Side-chain replacements in a minibinder against a TusA-related sulfurtransferase

The binder covers a surface of helices and an adjoining loop on a TusA-related sulfurtransferase from Aquificota, where nonpolar side chains lie among charged ones. All structures here are computer models, and all effects on binding are predictions drawn from them rather than measurements.

Target sequence: MAENLENINPDIVHDATGTYCPIPITELAKVVKQAKTGQIIELQADDEGAIQDVPAWCETTGNEYLGYIDEDGLLRFFVRKTQE

Starting binder sequence: SGEIIDKVKRILAERFADFREFVRRVRRRADDDDDDDDDDEARRTIHKGWLLFAIDVRLEIEDEIKDEEDEELKEEALRLVTEKLQELREELLG

The predicted pose of the binder on its target:
């Protein structure tokens, strides 16, 4: 595939499973705000809406979307903070 | 008490009115251009706008209720915010 997400070692892992829209994206925004520029965040969610929301949030905020892995309903999104 | 829930409802009403005006402006520009690609662009713009809006509104309500001692009222306020944001998203983006 275009990216080898399984080899990424995230700097921050945040668990938003058991929540639904807009909680996962709100949690992502909070975590990215606290991260250092260049750090990789793994957001864990089980809300399918996040599949569309996370890349859209990255696009509008200028952060880098690296992709996601779907592990039997556990969605692992990878985002790199590129904005200060 | 019910005062905090009423305040949350007022905040939501004011913020939702502002966001609906944003959506109307985006849609007017798409209609004026009569280009099918502009309708898709408008939908993407509204989706991205809604994400930022939803985050801001939820954070504002969390801050407003942070000192409320009744945990059931805080939970009720957050459920209301979530439900209204989901209803708005469905209405505007279907």
């Amino acid at each position: 595939m275009a990216e080898n997400l399984e080899n990424i070692n995230p700097d921050i892992v945040h668990d938003a499973t058991g929540t639904y829209c807009p909680i996962p994206i709100t949690e992502l925004a909070k975590v990215v705000k606290q991260a250092k520029t260049g750090q990789i965040i793994e957001l864990q969610a089980d809300d399918e809406g996040a599949i569309q929301d996370v890349p859209a949030w990255c696009e509008t905020t200028g952060n880098e979307y690296l992709g996601y892995i779907d592990e039997d309903g556990l969605l692992r999104f990878f985002v790199r903070k590129t904005q200060e | 008490s019910g005062e905090i829930i009423d305040k949350v409802k007022r905040i939501l009403a004011e913020r939702f009115a502002d966001f609906r005006e944003f959506v109307r402006r985006v849609r007017r520009r798409a209609d004026d251009d009569d280009d099918d690609d502009d309708d898709d662009e408008a939908r993407r713009t509204i989706h991205k706008g809604w994400l930022l809006f939803a985050i801001d509104v939820r954070l504002e309500i969390e801050d407003e209720i942070k000192d409320e001692e009744d945990e059931e009222l805080k939970e009720e306020a957050l459920r209301l915010v979530t439900e209204k944001l989901q209803e708005l998203r469905e209405e505007l983006l279907g």

The 94-residue binder meets the target with its second and third helices. The second lies across the target's helices, while the third reaches the loop of target residues Tyr20, Cys21 and Pro22. Each step makes replacements in the binder and is compared with the baseline, the best design up to that point.

The first step combines H47Q, K48R and R89W, and is predicted to weaken binding greatly. In the baseline, binder His47 hydrogen-bonds to target Asp53, Arg89 forms a salt bridge with the same aspartate, and Lys48 pairs with target Glu59. The variant cannot be placed reliably. Arginine preserves the charge at 48, but tryptophan removes it at 89, so poorer pairing with Asp53 is a plausible cause.

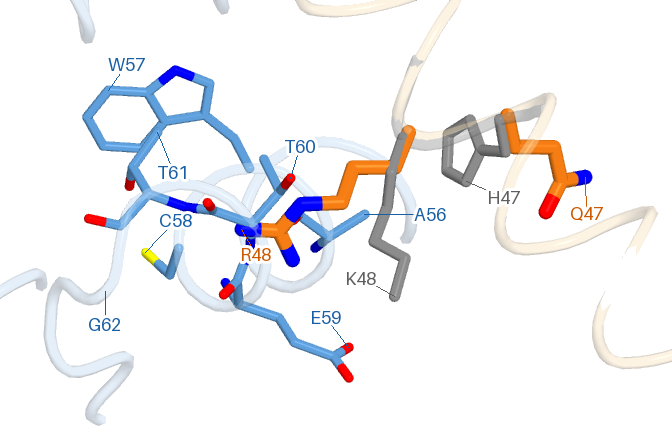
K48R and H47Q overlaid on the earlier pose near target Glu59 and Thr60, with old side chains gray, new ones orange and target residues blue. In every panel, a dashed line is a polar contact in that particular model; only those that persist from model to model count as bonds in the text.

Next come L51Q, R58Q and L59M, which are expected to reduce affinity sharply. Binder Leu51 sits against target Ile25, Asp53, Ala56 and Trp57, while Arg58 touches target Ile23 and Thr26, and Leu59 touches target Lys30. No dependable complex emerges. A polar amide probably suits the largely nonpolar surroundings of position 51 poorly.

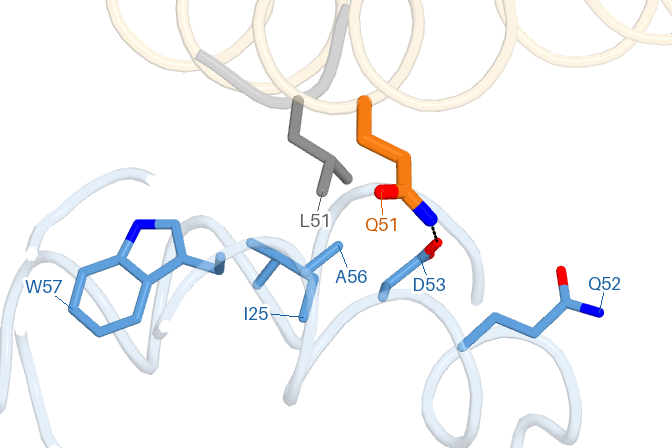
L51Q with target Ile25, Asp53, Ala56 and Trp57.

With A54M and L59V, binding is predicted to weaken severely. Binder Ala54 rests against target Pro22, where a long methionine may not fit, and valine offers less reach toward target Lys30. The variant's position is too uncertain to test either explanation.

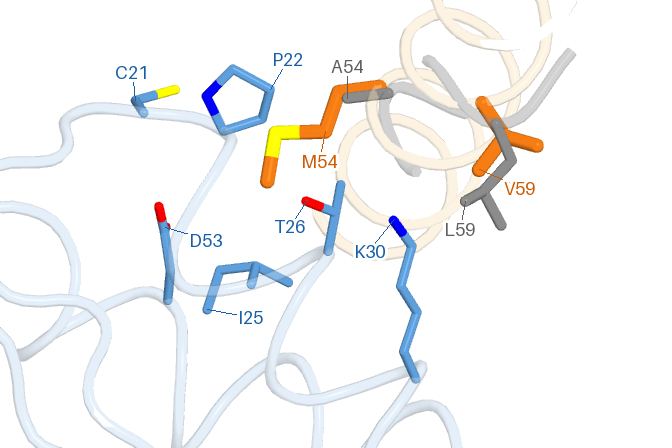
A54M and L59V with target Pro22, Thr26 and Lys30.

The step pairing L52N with L59T and T82A is expected to reduce affinity substantially. Binder Asn52 only grazes target Thr60, Thr59 has no consistent partner, and Ala82 loses threonine's contact with target Tyr20. Binder Gln86 and Arg89 also lose contacts with the target loop. Smaller or more polar side chains seem to loosen both helices at once.

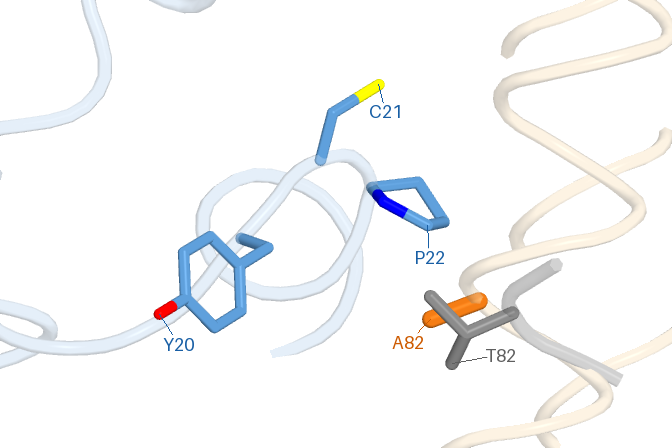
T82A with target Tyr20, Cys21 and Pro22.

K48L and E62S together are predicted to weaken binding greatly. They remove the binder's side of the salt bridges to target Glu59 and Lys30, respectively. No reliable pose results, perhaps because these charge pairs help to align the second helix.

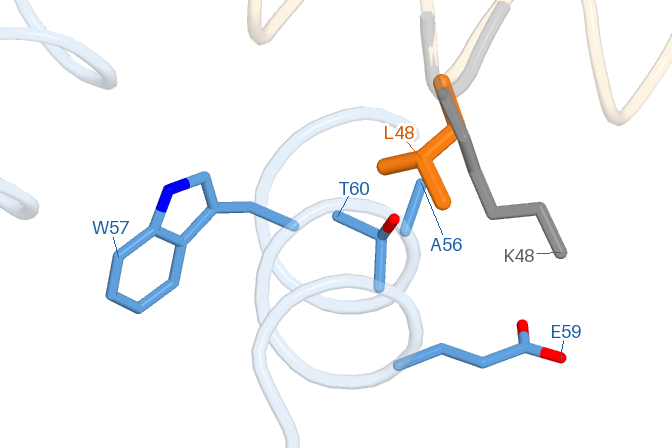
K48L overlaid on the earlier pose near target Glu59 and Thr60.

For L52I, I55T and L85Q, the expectation is a large reduction in affinity. Binder Ile52 keeps the contact with target Thr60, and Gln85 touches target Pro22 more than leucine does. Thr55, however, merely brushes target Ile25 and Ala29, against which isoleucine packs. A hydroxyl group on this nonpolar patch is a likely liability.

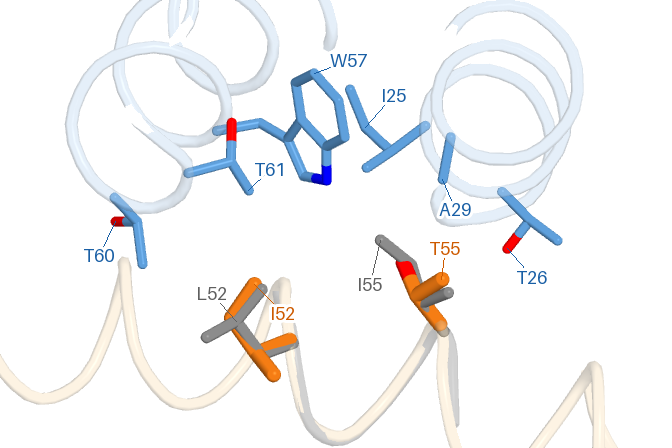
I55T and L52I with target Ile25, Ala29 and Thr60.

Q86W with R89L is predicted to weaken binding markedly. Binder Gln86 packs against target Tyr20 and hydrogen-bonds to the backbone of target Cys21, while Arg89 pairs with target Asp53. The variant has no trustworthy placement. Leucine cannot form the salt bridge, and a rigid indole may be unable to reproduce glutamine's bond.

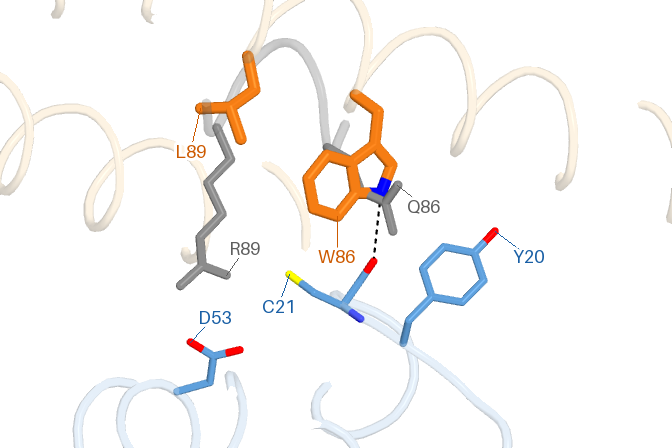
Q86W and R89L with target Tyr20, Cys21 and Asp53.

The combination L51R, A54V and R89A is expected to reduce affinity steeply. It puts a charge where binder Leu51 meets target Ile25 and Trp57, adds bulk against target Pro22, and removes the salt bridge to target Asp53. The pose is uncertain, and any of these changes could be responsible.

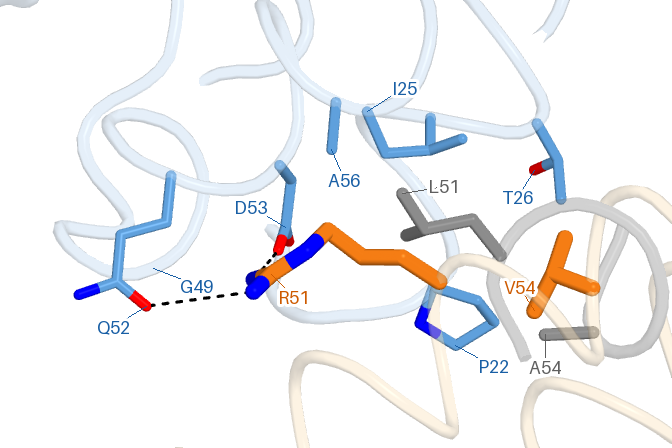
L51R and A54V with target Pro22, Ile25 and Asp53.

L51Q returns alongside L59H, and binding is predicted to weaken greatly. Both leucines, one beside target Ile25 and Trp57 and the other beside target Lys30, give way to more polar residues, and no reliable complex forms. This strengthens the suspicion that position 51 needs a nonpolar side chain, although position 59 changes in both glutamine variants.

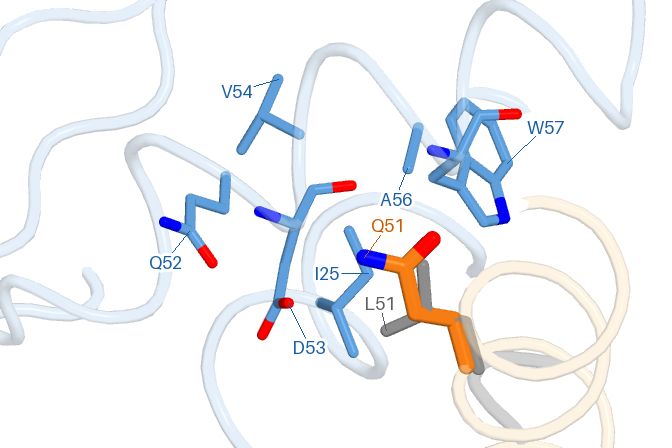
L51Q overlaid on the earlier pose near target Ile25, Ala56 and Trp57.

The next step, R58Y with L59I, is predicted to strengthen binding. Binder Tyr58 keeps arginine's contact with target Ile23, though not with Thr26, while Ile59 reaches both target Thr26 and Lys30. Binder Gln86 stops packing against target Tyr20, and Arg89 against target Cys21. An aromatic ring may cover Ile23 better than a flexible, charged chain does, but the two effects cannot be separated. Both replacements enter the baseline.

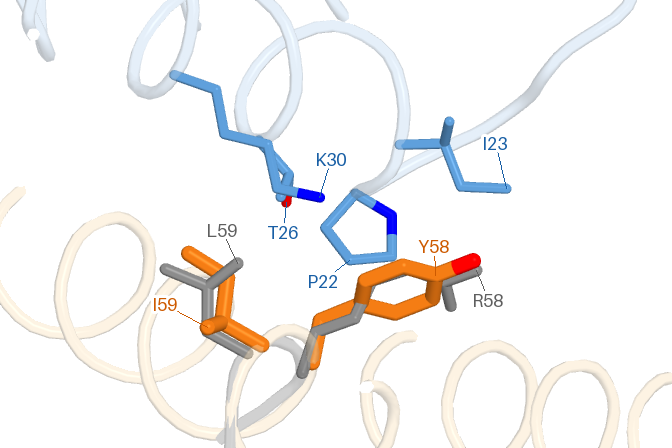
R58Y and L59I with target Ile23, Thr26 and Lys30.

D34G and Q86R are expected to reduce affinity. Binder Arg86 packs against target Tyr20 and Cys21 but lacks glutamine's backbone hydrogen bond, and target Thr26 exchanges binder Ile55 for Tyr58 as a partner. Position 34 lies in a binder loop with no lasting target contact, so any effect of glycine is presumably indirect.

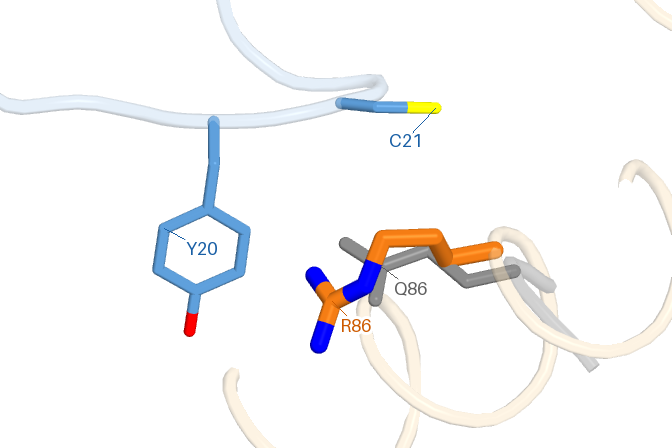
Q86R with target Tyr20 and Cys21.

With K48Q, K84R and Q86R, predicted binding is essentially unchanged. Binder Gln48 trades the salt bridge to target Glu59 for a hydrogen bond, and position 84 stays clear of the target. Here Arg86 both touches target Tyr20 and bonds to the Cys21 backbone. Either the changes offset each other or each matters little, and the baseline stands.

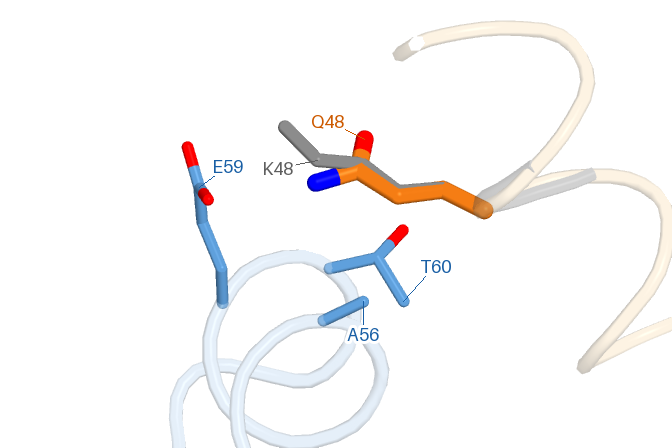
K48Q with target Glu59 and Thr60.

R44K, L52F and Q86M are predicted to weaken binding considerably. Binder Phe52 extends from target Thr60 to Trp57 and Thr61, but Lys48 loses its packing against target Glu59 and Thr60, and Ile55 loses target Thr26. Binder Met86 cannot donate a hydrogen bond to target Cys21, and position 44 has no steady partner. The larger ring may gain its contacts at its neighbors' expense.

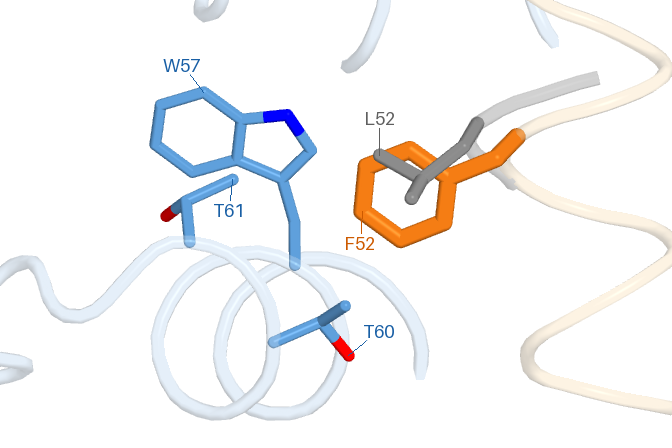
L52F with target Trp57, Thr60 and Thr61.

Affinity is expected to fall with I55V, R79D and R89E. Binder Val55 retains target Ile25 and Ala29 but gives up Thr26, and Asp79 loses arginine's marginal contact with target Tyr20. Binder Glu89 puts a negative charge beside target Asp53, so repulsion in place of a salt bridge is the likeliest explanation.

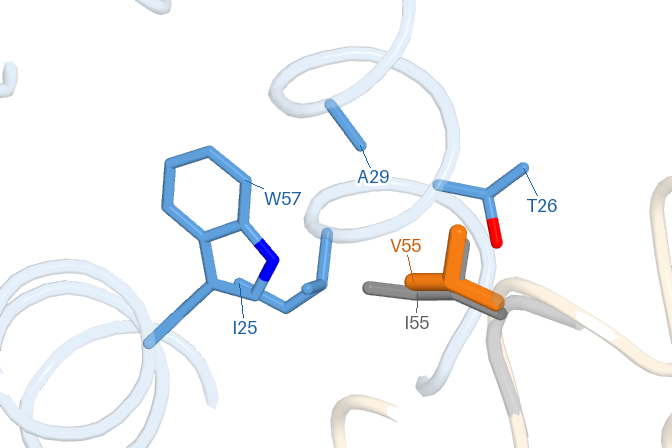
I55V with target Ile25, Thr26 and Ala29.

The step combining I55V, T82V and Q86R is expected to enhance affinity. Binder Val55 now keeps target Ile25, Thr26 and Ala29. Val82 covers target Tyr20, Pro22 and Ile23 as threonine does, with a methyl in place of the hydroxyl, and Arg86 adds Tyr20 while keeping the Cys21 backbone bond. Elsewhere, binder Lys48, Trp50 and Tyr58 gain packing, while His47, Ile59 and Leu85 lose some. A better nonpolar match at 82 is plausible, but no variant isolates it. All three replacements are carried forward.

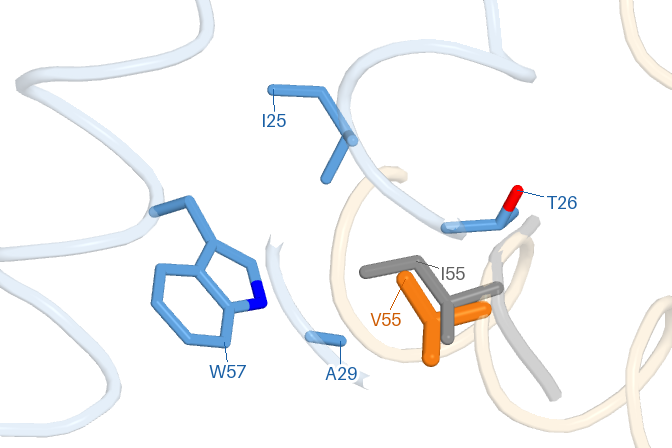
I55V with target Ile25, Thr26, Ala29 and Trp57.

W50Y and L85G are predicted to weaken binding greatly. Binder Tyr50 keeps target Cys21 but loses Pro22, and Gly85 gives up leucine's faint contact with that proline. Binder Leu51 and Val55 also lose packing, and Arg86 its backbone bond. The smaller ring may cover the loop less well, and glycine may destabilize the third helix.

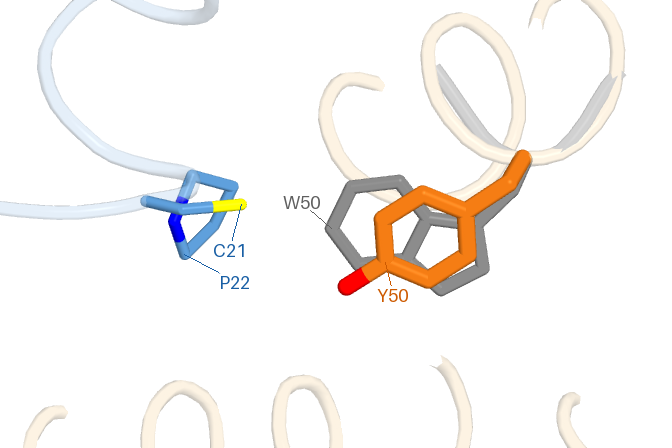
W50Y with target Cys21 and Pro22.

The best design overall carries I55V, R58Y, L59I, T82V and Q86R. It is predicted to bind more strongly than the starting design, and its interface is modelled with confidence.

Final binder sequence: SGEIIDKVKRILAERFADFREFVRRVRRRADDDDDDDDDDEARRTIHKGWLLFAVDVYIEIEDEIKDEEDEELKEEALRLVVEKLRELREELLG

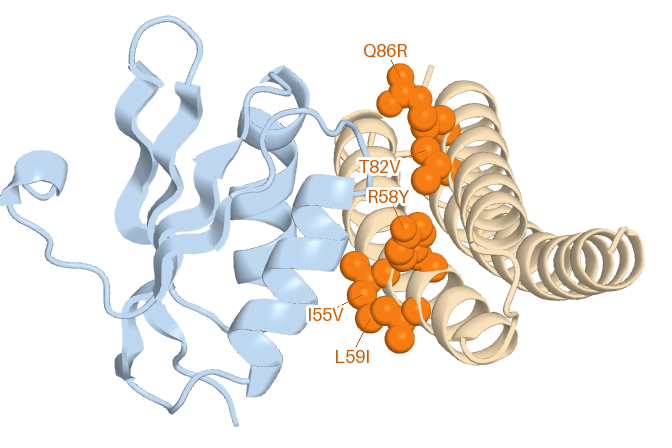
The whole final complex, with the target pale blue, the binder pale orange and side chains that differ from the start as orange spheres.

Although every step changes several residues, the predictions together favor a nonpolar center bordered by matched charges. On the binder, they favor Leu51 against target Ile25 and Trp57, valine or isoleucine at 55 against target Ala29, Leu52 against target Thr60, and Tyr58 with Ile59 along target Ile23, Thr26 and Lys30. The target loop appears best covered by a broad Trp50, a small Ala54, Val82 and a hydrogen-bond donor at 86 directed toward the Cys21 backbone. At the margins, binder His47 and Arg89 serve target Asp53, Glu62 pairs with target Lys30, and Lys48, or perhaps glutamine, meets target Glu59. The predictions argue against polar residues at 51 and 55, added bulk at 52 and 54, glycine at 85, and any loss or reversal of the positive charge facing Asp53.